The target is the UPF0102 protein SAMN05421779_104404 from Rhodospirillales, and the stretch used here may be only one domain of it. Target sequence: MIETPPTADSKGRRAENVAALTLRFLGWQIEARRFTSGRGSGAGEVDLVARKGPVLAFIEVKARPTTTEALEAVTADQRQRIARAAEGWIAKHPSDAQAQIRFDVIAVPASGRPLHLADAWRPEPEDSAKPRERWRGFAQNT

The binder is a nanobody of 113 residues, numbered sequentially along the chain rather than by an antibody scheme. Starting binder sequence: QVQLQESGGGLVQAGGSLRLSCAASGNISTFLLVGWYRQAPGKEREFVAAITISGIAVYADSVKGRFTISRDNAKNTVYLQMNSLKPEDTAVYYCASGSKRYWGQGTQVTVSS

Co-folded model of the target and the binder:
């Protein structure tokens, strides 16, 4: 109906809208979009905060054709900012400390379905013995 | 690679205190969130407390004011100080990462009346 005239980072906003719609179709509740916390160089930011069952996911969305490319586009600095956003979220929503906290990436290609890489990265050490094969063209369940 | 190990459980009289420890076999400072959970016989596991890597602590209502979660970077350990213990605090206490991928084996806390 009414279009939003501002276009600051319009490619990223379209990808985020597509990701959010896809997540909702697959049963996720979107708790927040473009969530921020803190100030200055210590600020946290994440594209989406979403819940499904016991999982609370902090999701970065990238307009990329594959999950590999999307994950690579989430820089070390961005991972730090997302982690700070998760800490800020917990401070504001203490009951969510008991959720299964997860960090996801969604790739949104120019054509085709969004690709959800669940548990794409962790601030925790991980067992990296096997490749991650978690995408199916829809958001994955927990 | 990564393991969490609880210690410090035991038998204590009501009103007493215990300190639980959660040590990581990796670098505990890489965990965004470490939490304590407990499970009493015949009951569902419940949240107790959690602490973020930057030191933000959260507590279940049932333990606020009695329990304090902290971390000691020098010992790579997260602690749960439990004061004013009650018989209803009797449970196996587990520590877990925020992702819930890593869990300790549990430590028994028994509070006698």
């Amino acid at each position: 109906m009414i279009e939003t005239p501002p276009t600051a980072d319009s490619k990223g906003r379209r990808a985020e809208n597509v990701a959010a719609l896809t997540l909702r179709f697959l049963g996720w509740q979107i708790e927040a979009r473009r969530f921020t916390s803190g100030r200055g160089s210590g600020a946290g930011e994440v594209d989406l905060v979403a819940r499904k069952g016991p999982v609370l996911a902090f999701i970065e969305v990238k307009a990329r054709p594959t999950t590999t490319e999307a994950l690579e586009a989430v820089t070390a600095d961005q991972r730090q900012r997302i982690a700070r956003a998760a800490e800020g979220w917990i401070a504001k929503h203490p009951s969510d400390a008991q959720a299964q906290i997860r960090f996801d990436v969604i790739a949104v290609p120019a054509s085709g379905r969004p690709l959800h890489l669940a548990d794409a990265w962790r601030p925790e050490p991980e067992d990296s013995a096997k490749p991650r094969e978690r995408w199916r063209g829809f958001a994955q369940n927990t | 690679q990564v393991q969490l190990q609880e210690s410090g459980g035991g038998l204590v009289q009501a009103g007493g205190s215990l300190r639980l420890s959660c040590a990581a076999s990796g670098n505990i400072s890489t965990f965004l969130l470490v939490g304590w959970y407990r499970q009493a016989p015949g009951k569902e596991r419940e949240f107790v407390a959690a602490i973020t890597i930057s030191g933000i602590a959260v507590y279940a209502d049932s333990v606020k004011g009695r329990f304090t979660i902290s971390r000691d970077n020098a010992k790579n350990t997260v602690y749960l100080q439990m004061n004013s213990l009650k018989p209803e605090d009797t449970a196996v206490y587990y520590c877990a990462s925020g992702s819930k991928r890593y869990w300790g084996q549990g430590t028994q806390v028994t509070v006698s009346s």

The site on the target combines helix, strand and loop. The helices supply Ala83, Ala86, Glu87, Ile90, Ala91, Pro94, Ala97 and Gln98. The strands add Gln100, Ile101 and Phe103, and the loops add Ala99, Asp119, Arg122, Pro123, Glu124, Pro125 and Asp127. Much of this is nonpolar, with charged residues set among it and exposed backbone near Ala99 and Ile101. All structures and changes in binding described here are computed predictions, not measurements.

In the starting model, the binder's CDR1 covers the nonpolar patch around Ala83, Phe103 and Pro123, its CDR2 lies along the helix carrying Glu87, and its CDR3 runs beside the strand at Gln100 and Ile101. This design is the first baseline, and each trial changes one or two binder residues.

What happens when two CDR2 residues change together, Thr52Asp/Val58Ala? The pair is predicted to be strongly harmful, so the baseline stays. In the baseline, Thr52 hydrogen-bonds to the target's Glu87, while Val58 rests against Pro94 and Ala97. The variant has no reliably predicted pose, so its new contacts cannot be read. One likely factor is that Asp52 would bring a negative charge close to the negative Glu87, but the trial cannot separate the two mutations.

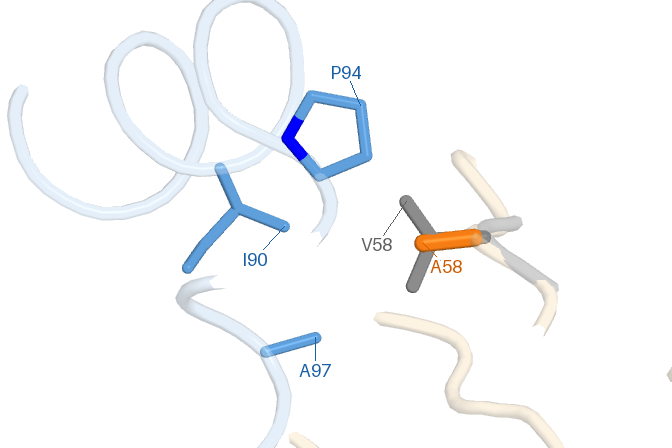
Val58Ala laid onto the earlier design's pose, near target residues Ile90, Pro94 and Ala97, with the old side chain in gray, the new one in orange and the target's residues in blue. The close-ups each come from a single predicted structure, whose polar contacts are dashed; the discussion ignores those that don't recur across predictions.

What does Gly98Lys do in CDR3? Alone, this mutation is predicted to be strongly harmful, and it is not kept. Gly98 pairs with the target's Ile101, backbone to backbone. With lysine there, the model no longer settles on a dependable pose. Glycine has no side chain, so the long, charged one of lysine probably does not fit where the two backbones run close together.

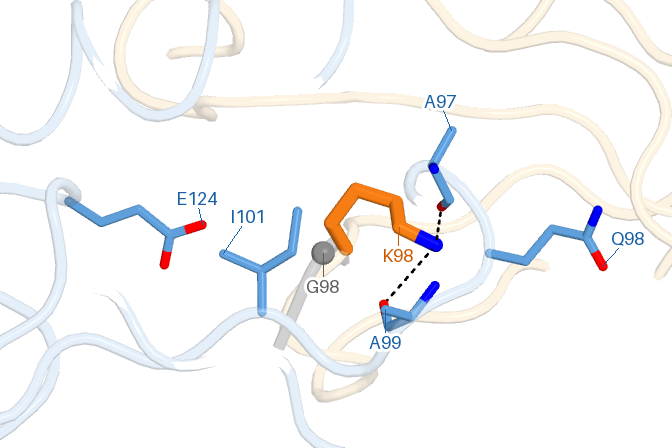
Gly98Lys with target residues Ala97, Gln98, Ala99, Ile101 and Glu124.

Can the binder do without two hydroxyl groups, one in CDR2 and one in CDR3, as in Thr52Val/Tyr102Phe? The prediction is strongly harmful, and the baseline is unchanged. Thr52 hydrogen-bonds to Glu87, and Tyr102 makes only light contact with Arg122, Glu124, Pro125 and Asp127. No trustworthy pose emerges for the variant. Valine is close to threonine in size but cannot make the side-chain hydrogen bond, which may be part of the cost; the share due to Tyr102Phe is unknown.

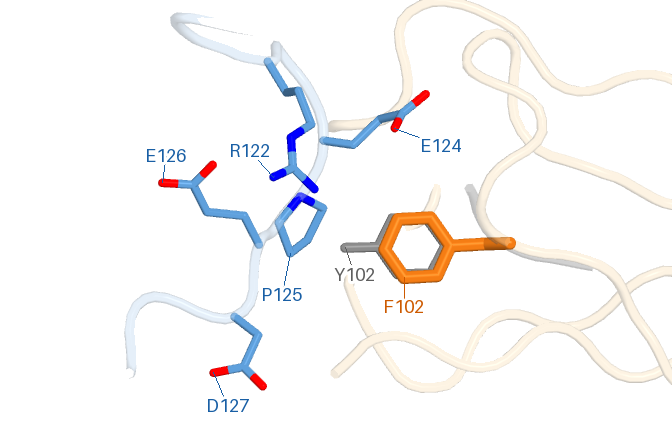
Tyr102Phe laid onto the earlier design's pose, near target residues Arg122, Glu124, Pro125, Glu126 and Asp127.

How does the baseline respond to Ser54Lys in CDR2 together with Gly98Pro in CDR3? This pair, too, is predicted to be strongly harmful and is dropped. Ser54 hydrogen-bonds to Glu87 through both its backbone and its side chain, and Gly98 holds the backbone pairing with Ile101. The variant's pose is too uncertain to show what replaces them. A lysine near Glu87 looks attractive on charge alone, so the stiff proline, at a position that works through its backbone, may be the larger problem. That remains a guess, since the mutations come together.

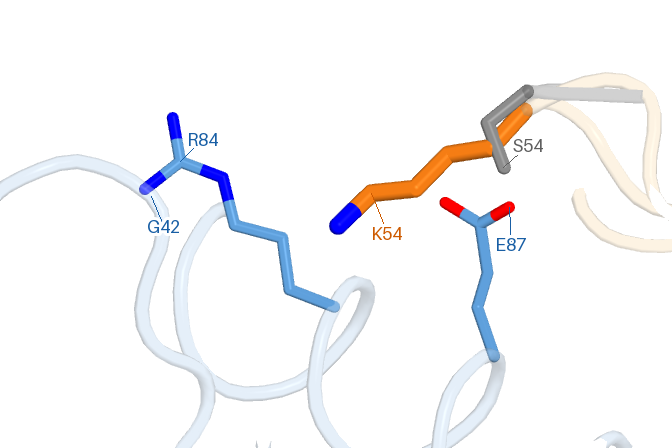
Ser54Lys laid onto the earlier design's pose, near target residues Gly42, Arg84 and Glu87.

What if Thr30 in CDR1 and Lys100 in CDR3 both become nonpolar, as Thr30Ala/Lys100Leu? The change is predicted to be strongly harmful, and the baseline holds. Thr30 only grazes Pro123, Glu124 and Pro125. Lys100 does more: its side chain hydrogen-bonds to the backbone of Ala99 and lies against Gln100. The model finds no convincing pose for the variant. Leucine cannot make that hydrogen bond, a plausible reason for the loss, though the pair leaves it unproven.

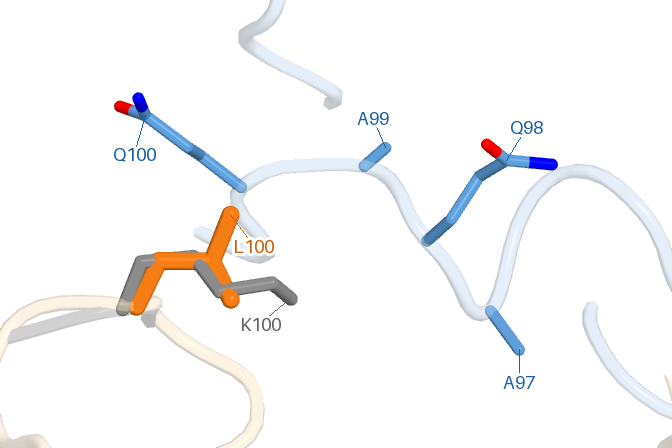
Lys100Leu laid onto the earlier design's pose, near target residues Ala97, Gln98, Ala99 and Gln100.

Is proline tolerated at the CDR2 position facing Pro94, as Val58Pro? The mutation is predicted to be helpful, and it joins the baseline. Val58 touches Pro94 and Ala97, and Pro58 touches the same two residues. The contacts therefore do not explain the gain. They show only that proline, also nonpolar, keeps the valine's place on this greasy surface.

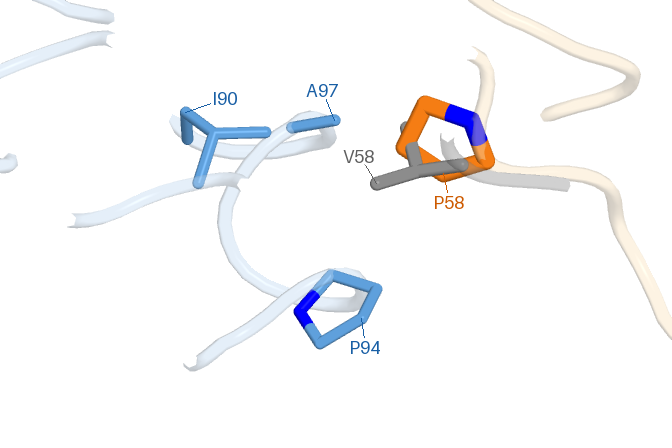
Val58Pro with target residues Ile90, Pro94 and Ala97.

What follows from Ser99His/Tyr102Phe, two neighboring changes in CDR3? They are predicted to be strongly harmful, and the baseline does not move. In the current baseline, Ser99 lies only loosely near Gln100 and Ile101, while Tyr102 hydrogen-bonds to Arg122 and also rests on Arg122 and Phe138. The variant cannot be placed with confidence. Phenylalanine keeps the aromatic ring but lacks the hydroxyl needed for the bond to Arg122, which may contribute; the bulkier histidine may matter as well.

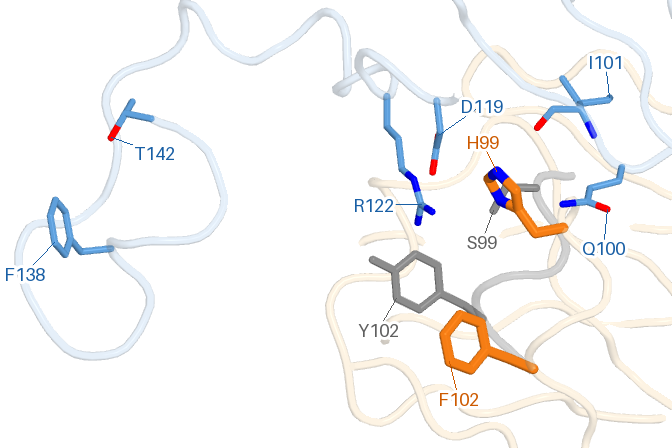
Ser99His/Tyr102Phe with target residues Gln100, Ile101, Asp119, Arg122, Phe138 and Thr142.

How does Thr30Leu/Lys100Gln, one mutation in CDR1 and one in CDR3, compare with the baseline? It is predicted to be helpful, and both mutations are carried forward. Thr30 sits against Glu124, whereas Leu30 sits against Pro125, a nonpolar partner. Lys100 hydrogen-bonds to the backbone of Ala99; the side chain of Gln100 reaches the backbone of both Gln98 and Ala99 and still lies on the target's own Gln100. A neutral, polar side chain seems well suited to this exposed backbone. The binder also shifts a little, and the gain cannot be divided between the two mutations.

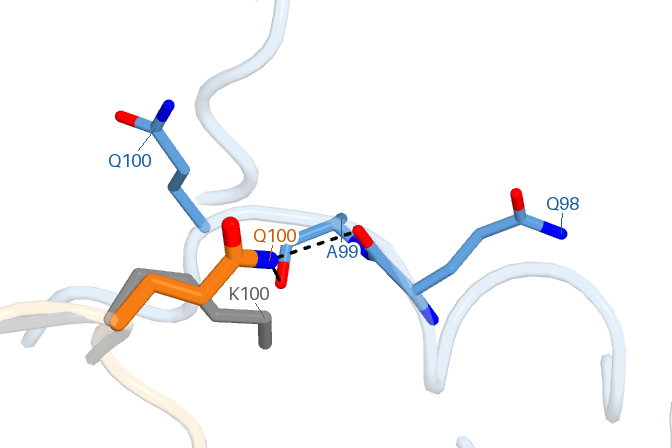
Lys100Gln, with the old binder laid onto the new pose, near target residues Gln98, Ala99 and Gln100.

What is the effect of Pro58Leu in CDR2 with Ser97Ala in CDR3? The pair is predicted to be strongly harmful, so Pro58 and Ser97 remain. Pro58 touches Ile90, Pro94 and Ala97; Leu58 keeps only Ile90. Ser97 merely brushes Glu124, and Ala97 of the binder has no steady contact. The pose shifts, and the Gly98 backbone pairing with Ile101 disappears, although Ser99 gains a hydrogen bond to the backbone of Ile101. Leucine is as nonpolar as proline, so its different shape may be what fits poorly, but the second mutation clouds the point.

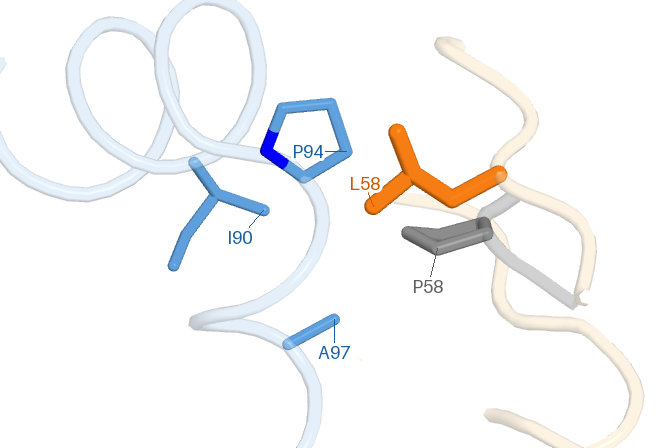
Pro58Leu with target residues Ile90, Pro94 and Ala97.

Does it matter which branched nonpolar side chain sits at position 53 of CDR2, as tested by Ile53Leu? The mutation is predicted to be harmless, about level with the baseline, and is not adopted. Ile53 and Leu53 both make only slight contact with Glu87. Leu33 picks up a contact with Ile90, with no clear benefit. Swapping one nonpolar side chain for another of the same size at the edge of the interface probably changes little.

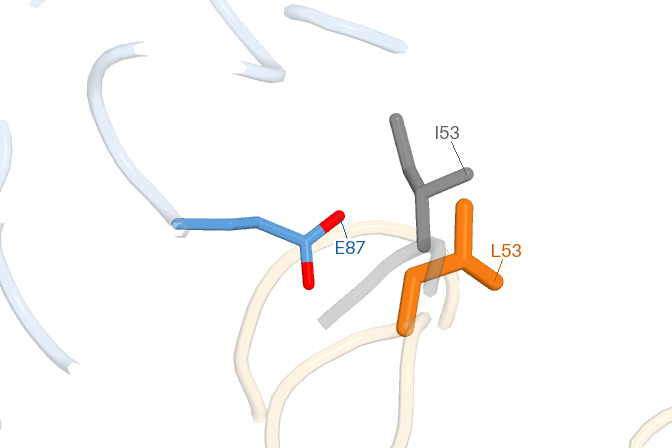
Ile53Leu with target residue Glu87.

What does one extra methyl group do in CDR2, in Ser54Thr? Alone, it is predicted to be harmful, though less severely than many of the changes above, and Ser54 stays. Thr54 keeps both hydrogen bonds to Glu87, from backbone and side chain, and even adds contact with it. The listed contacts therefore do not account for the loss. The pose does shift, and the added bulk may crowd a tight spot.

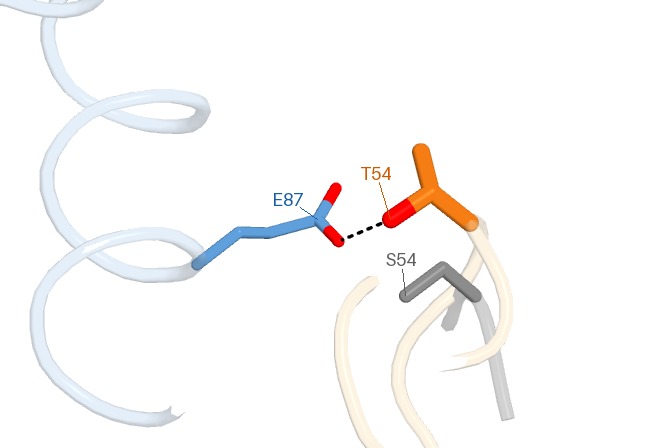
Ser54Thr with target residue Glu87.

Can charge be introduced in CDR1 and CDR3 at once, as Leu32Glu/Ser97Arg? The prediction is strongly harmful, and the baseline is kept. Leu32 fills a nonpolar patch made by Ala83, Phe103 and Pro123, beside Glu87; Glu32 has no steady contact. Arg97 finds none either, where Ser97 had only grazed Glu124. Phe31 moves onto Ile101, Phe103 and Pro123, but the Thr52 bond to Glu87 and the Gly98 pairing with Ile101 are lost. A negative side chain is probably a poor match for a greasy patch bordered by another negative charge, though Ser97Arg may share the blame.

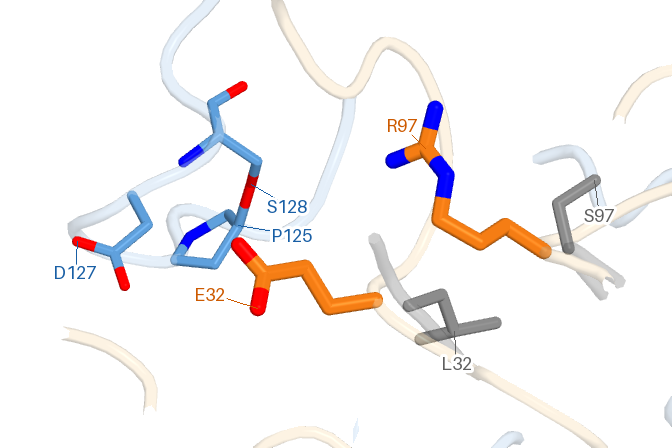
Leu32Glu/Ser97Arg, with the old binder laid onto the new pose, near target residues Pro125, Asp127 and Ser128.

How does Leu33Ile/Ile53Lys, spanning CDR1 and CDR2, fare? It is predicted to be helpful, and both mutations enter the baseline. Leu33 rests on Ala97, while Ile33 rests on Ile90 and Ile101. Ile53 has only slight contact with Glu87, while Lys53 hydrogen-bonds to Glu87 through its backbone, not its charged side chain. The positive charge near Glu87 may still help. The pose shifts, and the trial does not say which mutation matters more.

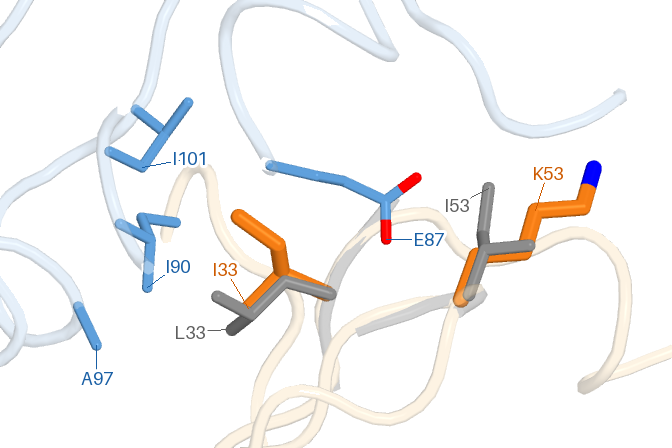
Leu33Ile/Ile53Lys with target residues Glu87, Ile90, Ala97 and Ile101.

What becomes of the baseline when two positive charges go, as Lys53Leu/Arg101Tyr? The result is predicted to be strongly harmful, and neither mutation is kept. Lys53 loses its backbone hydrogen bond to Glu87, and Leu53 has no steady contact. Arg101 forms a salt bridge with Asp119, despite lying close to the like-charged Arg122. Tyr101 instead touches Ala83, Phe103, Trp121 and Pro123, in a pose unlike the baseline's. Tyrosine cannot replace the salt bridge, which may explain part of the drop, but the mutations are not separated.

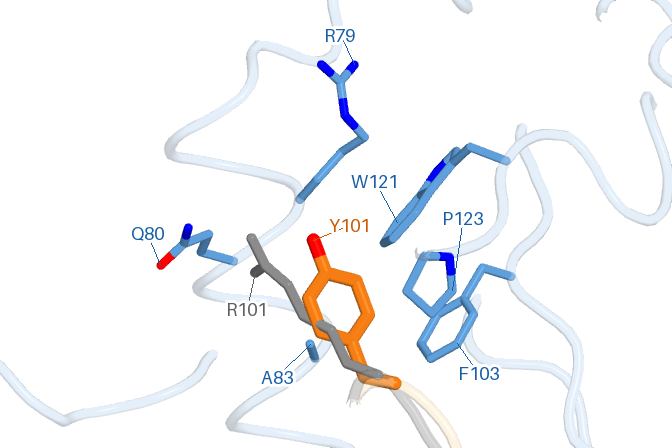
Arg101Tyr, with the old binder laid onto the new pose, near target residues Arg79, Gln80, Ala83, Phe103, Trp121 and Pro123.

And what of Ile28Leu/Val34Ile, two conservative changes in CDR1? Together they are predicted to be harmless, with no real difference from the baseline, which remains as it was. Neither position has steady contact with the target before or after. Each change also swaps one nonpolar side chain for a similar one, so a small effect is unsurprising.

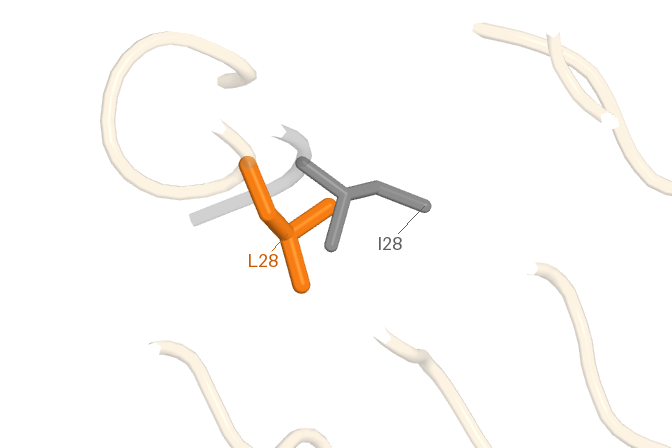
Ile28Leu, with no target residue close enough to be drawn.

Which design is the overall best? It is the baseline carrying Thr30Leu, Leu33Ile, Ile53Lys, Val58Pro and Lys100Gln, predicted to bind far better than the start, with a confidently modeled interface. Final binder sequence: QVQLQESGGGLVQAGGSLRLSCAASGNISLFLIVGWYRQAPGKEREFVAAITKSGIAPYADSVKGRFTISRDNAKNTVYLQMNSLKPEDTAVYYCASGSQRYWGQGTQVTVSS

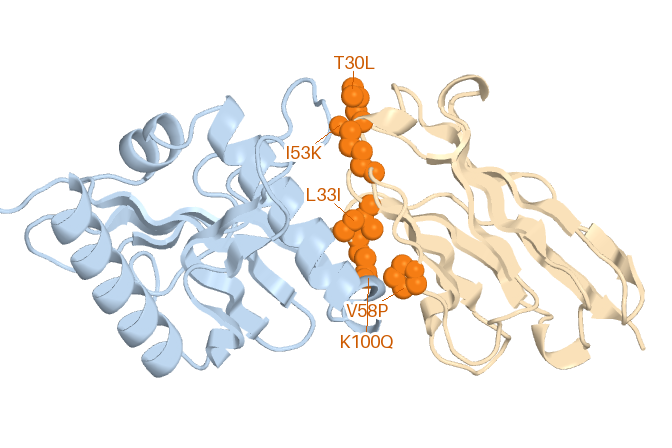
The whole final complex, with the target in pale blue, the binder in pale orange and the side chains that differ from the start as orange spheres.

What, then, does this target want from a binder? The predictions favor a nonpolar CDR1: Leu32 on the patch of Ala83, Phe103 and Pro123, Ile33 against Ile90 and Ile101, and Leu30 by Pro125. An acidic residue at 32 looks unwise, though it was tried only alongside another mutation.

Around Glu87, they favor small hydroxyl side chains at Thr52 and Ser54. Ser54 has the firmer support, since even threonine alone is predicted to be harmful there; both replacements of Thr52 failed in pairs. Lysine at 53 came with a gain, also in a pair, while isoleucine and leucine were interchangeable there in the earlier baseline. At 58, proline is the clear preference by itself, while alanine and leucine appeared only in losing pairs.

In CDR3, Gly98 is best left alone: lysine by itself is strongly harmful, and proline failed in a pair. Position 100 appears to need a side chain that can hydrogen-bond to the target's backbone, with glutamine favored over lysine and leucine a poor prospect. Keeping Arg101 for Asp119 and the hydroxyl of Tyr102 for Arg122 is also sensible, though every test of those two positions included a second mutation. The main things to avoid are negative charge near Glu87, bulk at Gly98, and the loss of polar groups that already have a partner.